# Side-chain substitutions in a minibinder against a glyoxalase superfamily protein

The target was a glyoxalase/bleomycin resistance/dioxygenase superfamily protein from Actinomycetes, possibly a single domain of it.

Target sequence: MPVRYRAPVGAPTWIDLTSSDVDRARDFYGIVFGWTFEAAGPEYGGYINAAKDGHPVAGLMANNPEWQAPDRWTIFFHTDDINATVSTLTAAGGLSCIAPMEVPAKGFMSLATDPSGRLLVAGSRWITMVSK

Starting binder: EESPEEIFKLLFKAFVKQQIKKLEKDPDSKETKKELKERLEKQRPRFKNFFLRVFMAFENADNND

A model of the two together, with the target as the first chain:
């Protein structure tokens, strides 16, 4: 009997860290917040799930220096209308980096920056089958 | 249920298509479609990294609900 609770529109739903030193990041967050870590599996490119008391809290993945991008936290925000959100953020001084795209079986996502150039991901998702 | 790799291939194809449409609408662009496709293919590993993070964000949102 699943109970659904969805973050309010505009609330963060997930965060992940891209890190040039994944081992150090795991040690740090494990010490400071008591996070535990589990690799997602080889088909997920080395993605690591972080949890606190068995609850998923964040993701962790290696940065590649060849991409010349900084290590960073990325915040994933909930929206119930991806197109309206992208229109609104653009009008407010943000930039659309990846226009809305369907992620089969999951929902829709878009990558954007805020007016100061910080990355964010907006996502809307389909109804999920939670009970089998 | 499709694997992350199968979904990634579909998403990358859709991303390339999206970028081609954007190029076609830009009268000032100096880049050809061939040059765009070649540049995007070099970026495939970076896009895959991003997609896997998006995929996992959805997976974890499902598990938290």
């Amino acid at each position: 009997m699943p109970v659904r609770y969805r973050a309010p529109v505009g609330a963060p739903t997930w965060i992940d860290l891209t890190s040039s030193d994944v081992d150090r990041a795991r040690d740090f967050y494990g010490i400071v917040f008591g996070w535990t870590f589990e690799a997602a599996g080889p088909e997920y490119g080395g993605y690591i799930n972080a949890a606190k008391d068995g609850h998923p809290v964040a993701g962790l993945m290696a940065n590649n220096p060849e991409w010349q991008a900084p290590d960073r936290w990325t915040i994933f925000f909930h929206t119930d209308d991806i197109n309206a959100t992208v229109s609104t953020l653009t009008a407010a001084g943000g930039l659309s980096c990846i226009a809305p795209m369907e992620v089969p079986a999951k929902g829709f996502m878009s990558l954007a920056t805020d007016p100061s150039g910080r990355l964010l991901v907006a996502g809307s998702r389909w109804i999920t089958m939670v009970s089998k | 249920e499709e694997s992350p790799e199968e979904i990634f291939k579909l998403l990358f194809k859709a991303f390339v298509k999206q970028q081609i449409k954007k190029l076609e609408k830009d009268p000032d662009s100096k880049e050809t479609k061939k040059e765009l496709k070649e540049r995007l293919e070099k970026q495939r590993p970076r896009f895959k990294n991003f997609f896997l993070r998006v995929f996992m964000a959805f997976e974890n949102a499902d598990n938290n609900d």

All structures and outcomes here were computed, and none was confirmed by experiment.

## The two helices and the tail

The mutant F15E/D62T was predicted to weaken binding. In the binder's first helix, F15 had rested against target I98 and M101, whereas glutamate only grazed M101 and brought a charge near nonpolar side chains. In the second helix, D62 had formed salt bridges with target K106 and R125, and threonine kept just a hydrogen bond to R125. Either substitution could have been responsible.

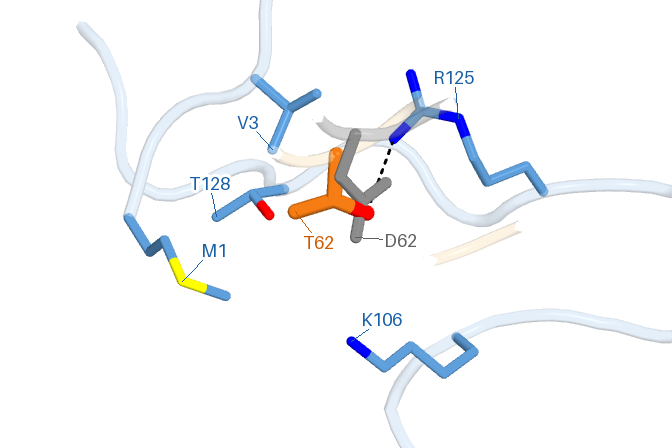
D62T near target K106 and R125, with the old side chain gray, the new one orange and target residues blue. Dashes in these pictures mark polar contacts in a single prediction; the description keeps to bonds found in a majority of the models.

D62N/D65G scored about level with the starting design, which remained the current lead. Binder D62 lost both salt bridges, and D65, in the C-terminal tail, lost its own to target R125. These charge pairs therefore seemed dispensable, casting more suspicion on F15E in the previous mutant.

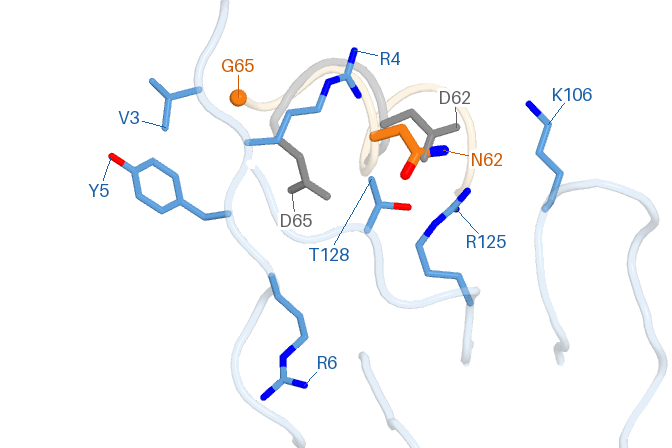
D62N/D65G with target V3, R4, Y5, R6, K106 and R125.

A14K/R46K was favored by the calculation and became the current lead. In the first helix, A14 had scarcely reached target M101, but the longer lysine lay against it and hydrogen-bonded to the backbone of target E102. In the second helix, K46 touched target W67 just as arginine had. Binder F51 also gained contact with target I98 and M101. The added reach of K14 was a plausible explanation, though this pair did not isolate it.

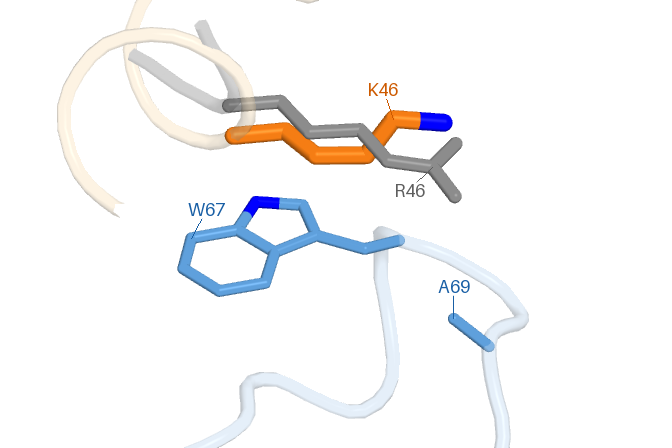
R46K beside target W67 and A69.

F15L/E59D left predicted affinity essentially unchanged and was not kept. Leucine preserved the contact of binder position 15 with target I98, and aspartate preserved the second helix's salt bridge to target K106. Keeping the chemical character apparently mattered more than size at these sites.

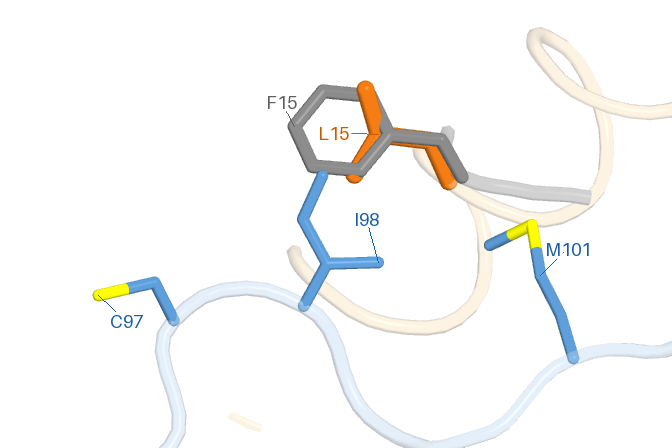
F15L near target C97, I98 and M101.

## The second helix and Q18

E1I/E59V scored below the current lead. Binder position 1, at the N-terminus, had no lasting target contact in either form. Valine at 59 could not form the salt bridge and hardly reached target K106. Since aspartate had been tolerated there, losing the negative charge was the likelier cause.

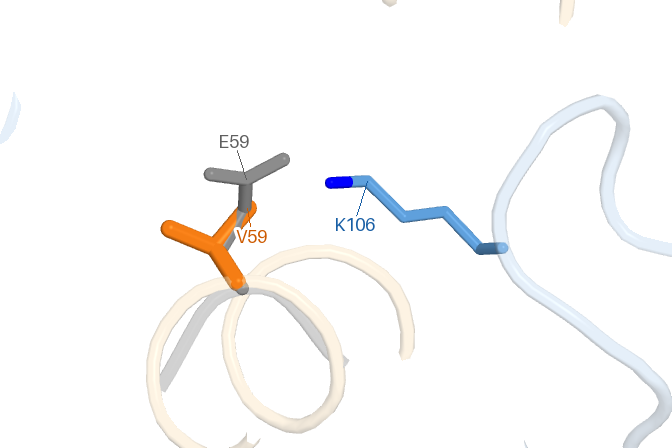
E59V next to target K106.

R53H/M56I was expected to reduce affinity sharply. Binder R53 had extended across target T18, Y47 and M61, forming a salt bridge with D16 and a hydrogen bond with T74. The shorter, mostly neutral histidine hydrogen-bonded to D16 but lost the salt bridge and the contacts with T18 and T74. Isoleucine at 56 stayed against target Y44 and Y47 while trading A40 for W14. The disrupted arginine network probably mattered, but the two effects could not be separated.

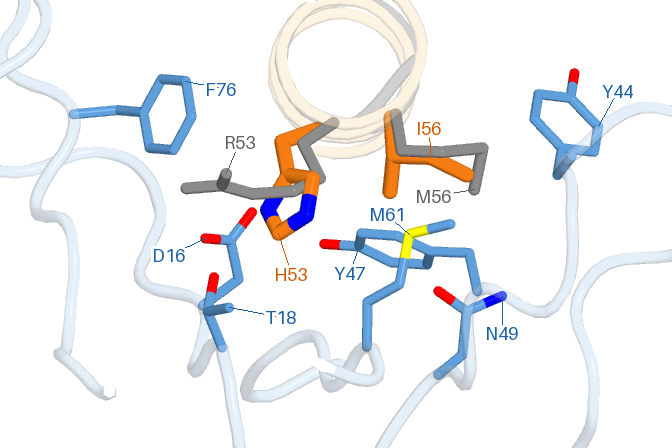
R53H/M56I among target D16, T18, Y44, Y47 and M61.

The calculation strongly disfavored Q18E/A57V. In the first helix, Q18 had hydrogen-bonded to the backbone of target A99 and P100. Glutamate, which cannot donate such bonds when charged, lost steady contact altogether. Valine at binder position 57 met target W14 and F76 as alanine had, so any cost there may have come from crowding, which the contacts alone did not show.

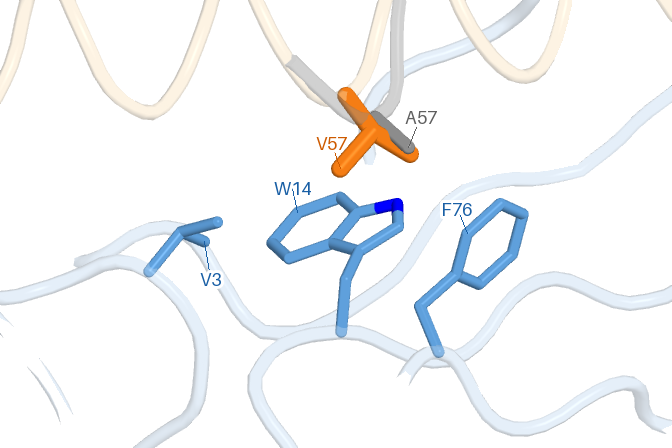
A57V with target V3, W14 and F76.

Q18H/D65H was predicted to weaken binding. Histidine at 18 still touched target A99 but made neither backbone hydrogen bond, and histidine at 65 lost the salt bridge to target R125. Because the earlier glycine mutant had shed that bridge without penalty, position 18 was the more likely source.

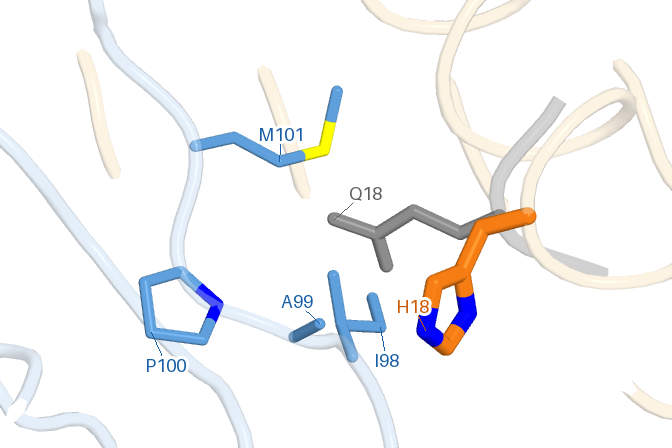
Q18H beside target I98, A99, P100 and M101.

## The nonpolar face of the second helix

A57I/F58Y scored far below the current lead. Isoleucine added bulk against target W14 and F76 without finding new partners. Binder F58 had nestled among target V103, K106, G107 and R125, and tyrosine gave up V103 and G107 while hydrogen-bonding to the backbone of target F108. The new bond evidently did not offset what may have been a poorer fit at either site.

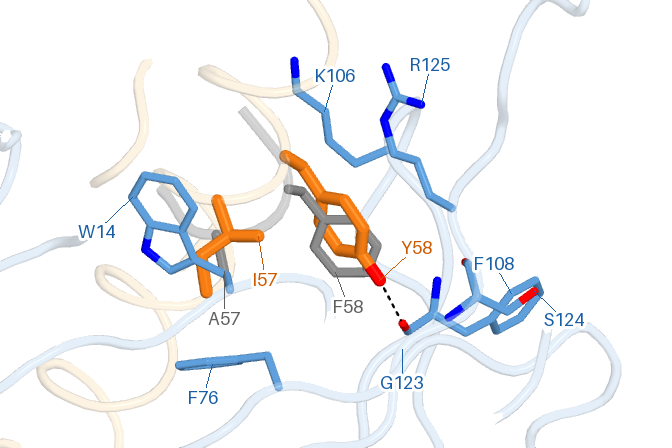
A57I/F58Y with target W14, F76, K106, F108 and R125.

For A57L/F58D, the expected reduction in affinity was large. The complex could not be modelled reliably, so there were no new contacts to interpret. Enlarging the residue facing target W14 and F76, and replacing the neighboring aromatic ring with a small charged group, could each have spoiled the fit.

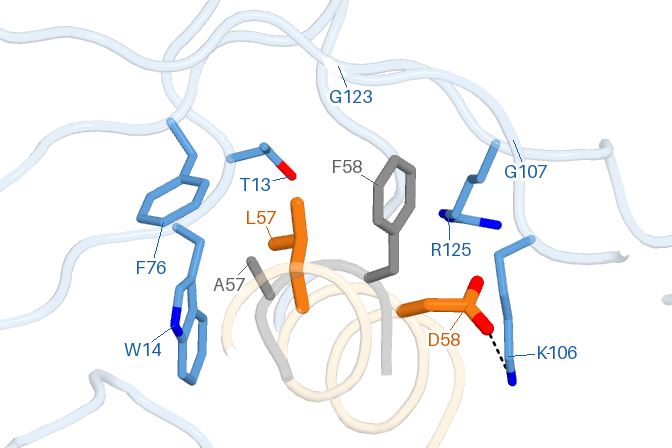
A57L/F58D with target W14, F76, K106, G107 and R125.

L10I/F50Y was disfavored by the calculation. In the first helix, isoleucine lost the contact L10 had made with target P104. Binder F50 had sat in a hydrophobic patch on the target's strands, formed by I98, M109, L111 and V121, and tyrosine retained only I98 and L111. Its hydroxyl may have been hard to accommodate there, although L10I could also have contributed.

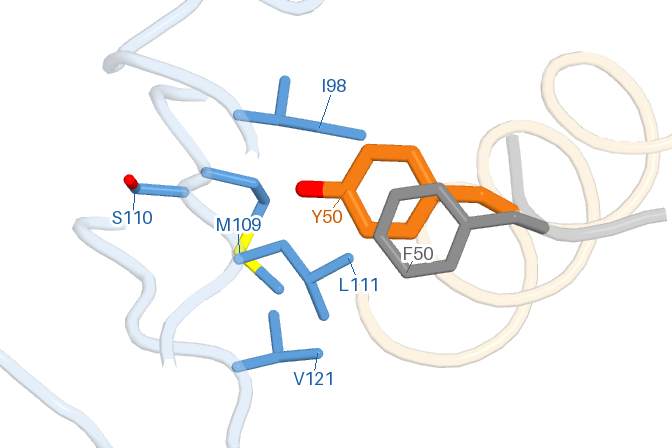
F50Y against target I98, M109, L111 and V121.

L10N/F50R was predicted to weaken binding greatly. Asparagine likewise lost target P104, and arginine, like tyrosine, reached I98 and L111 but not M109 or V121. The larger penalty fitted the cost of placing a full charge on a greasy surface, but position 10 had again changed too.

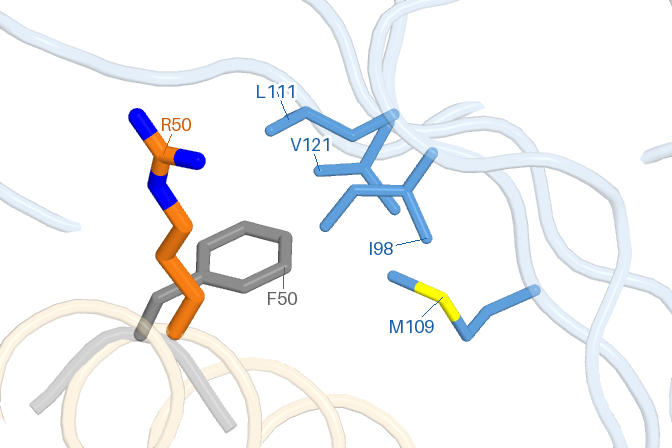
F50R with target I98, M109, L111 and V121.

A57V/E59L scored below the current lead. Valine again faced target W14 and F76, while leucine exchanged the salt bridge to target K106 for contact with Y44. Both crowding and charge loss were plausible causes. The drop was smaller than for Q18E/A57V, suggesting that Q18E had carried a cost of its own.

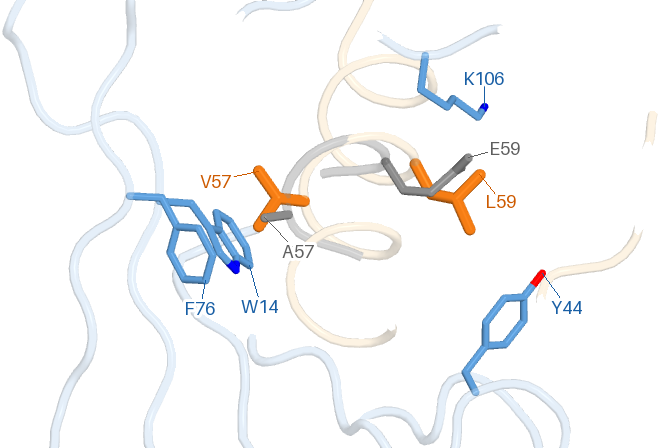
A57V/E59L with target W14, Y44, F76 and K106.

## The edges of the interface

K34E/F55I was expected to enhance affinity and became the current lead. Binder position 34, in the second helix, made no sustained target contact before or after. F55 had leaned on target Y44 and K106, whereas isoleucine merely brushed Y44, and binder E59 gained a hydrogen bond to that tyrosine. Removing the ring may have made room for this bond, but the contacts did not clearly explain the gain, and an indirect effect of K34E remained possible.

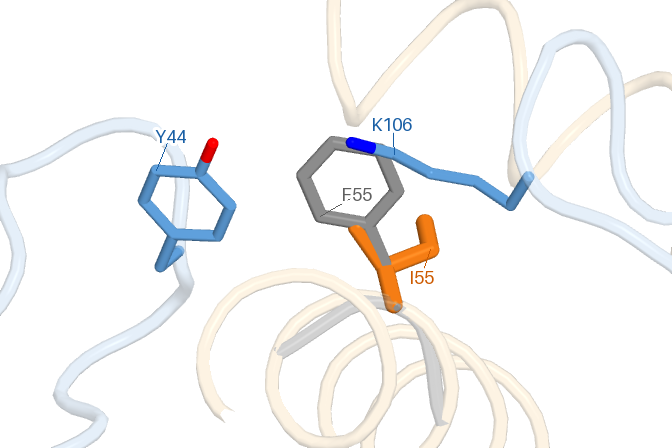
F55I near target Y44 and K106.

F15L/D65Q was neither favored nor disfavored, and the current lead stood. Leucine once more maintained the contact with target I98. Glutamine in the tail lost the contacts D65 had made with target Y5, R6 and R125, and only skimmed R4, further evidence that the tail contributed little.

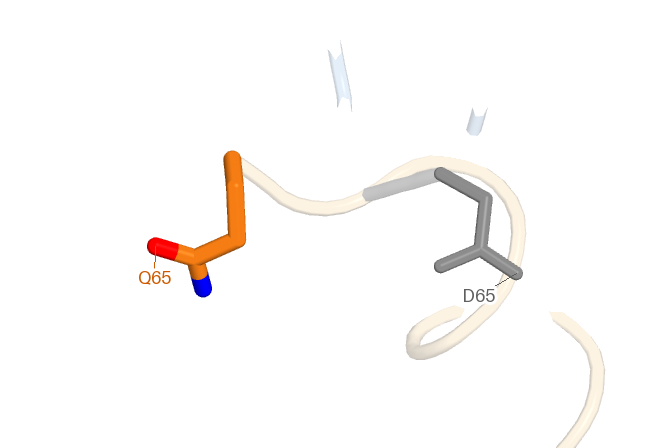
D65Q, with the old binder laid onto the new pose and no target residue close enough to be drawn.

E2Q/K46R scored about the same as the current lead and was not kept. Both residues at binder position 2 only grazed target P104, and arginine at 46 lay against target W67 as lysine had. This neutral reversal of R46K pointed to A14K as the probable source of the earlier gain.

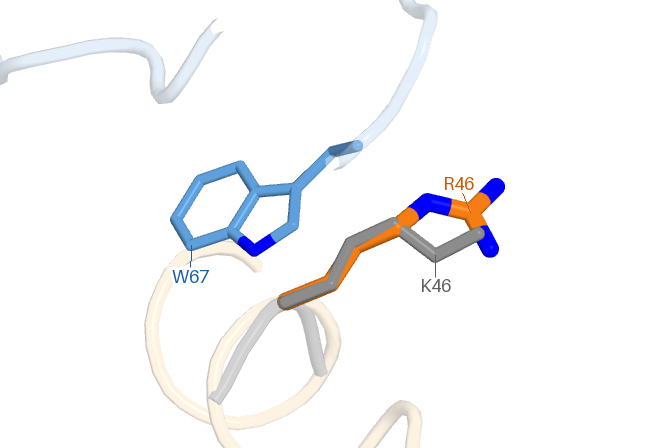
K46R beside target W67.

## What the target wants from a binder

The best design carried A14K/K34E/R46K/F55I and was predicted to bind more strongly than the starting binder, with a confidently modelled interface.

Final binder: EESPEEIFKLLFKKFVKQQIKKLEKDPDSKETKEELKERLEKQRPKFKNFFLRVIMAFENADNND

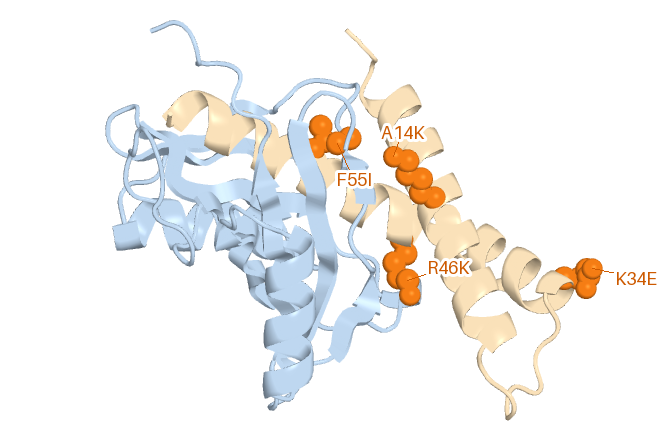
The whole final complex, with the target pale blue, the binder pale orange and side chains that differ from the start as orange spheres.

Because substitutions came in pairs, each preference was an inference. The predictions favored an interface carried mainly by the binder's second helix: phenylalanine at 50 for the target's I98/M109/L111/V121 patch, arginine at 53 for target D16 and T74, small alanine at 57 against target W14 and F76, and phenylalanine at 58 beside target V103 and G107. They also favored flexible methionine at 56, an acid at 59 for target K106, and isoleucine at 55 together with glutamate at 34.

In the first helix, the predictions favored leucine at 10 against target P104, a hydrophobic residue at 15 for target I98, and K14 and Q18 to hydrogen-bond with the target backbone. Binder position 46 accepted lysine or arginine, and the acids at 62 and 65 appeared optional.

The changes to avoid, by these calculations, were extra bulk at 57, polar or charged groups at 50 and 58, an acid at 15, nonpolar residues at 59, and loss of the polar contacts made by Q18 and R53.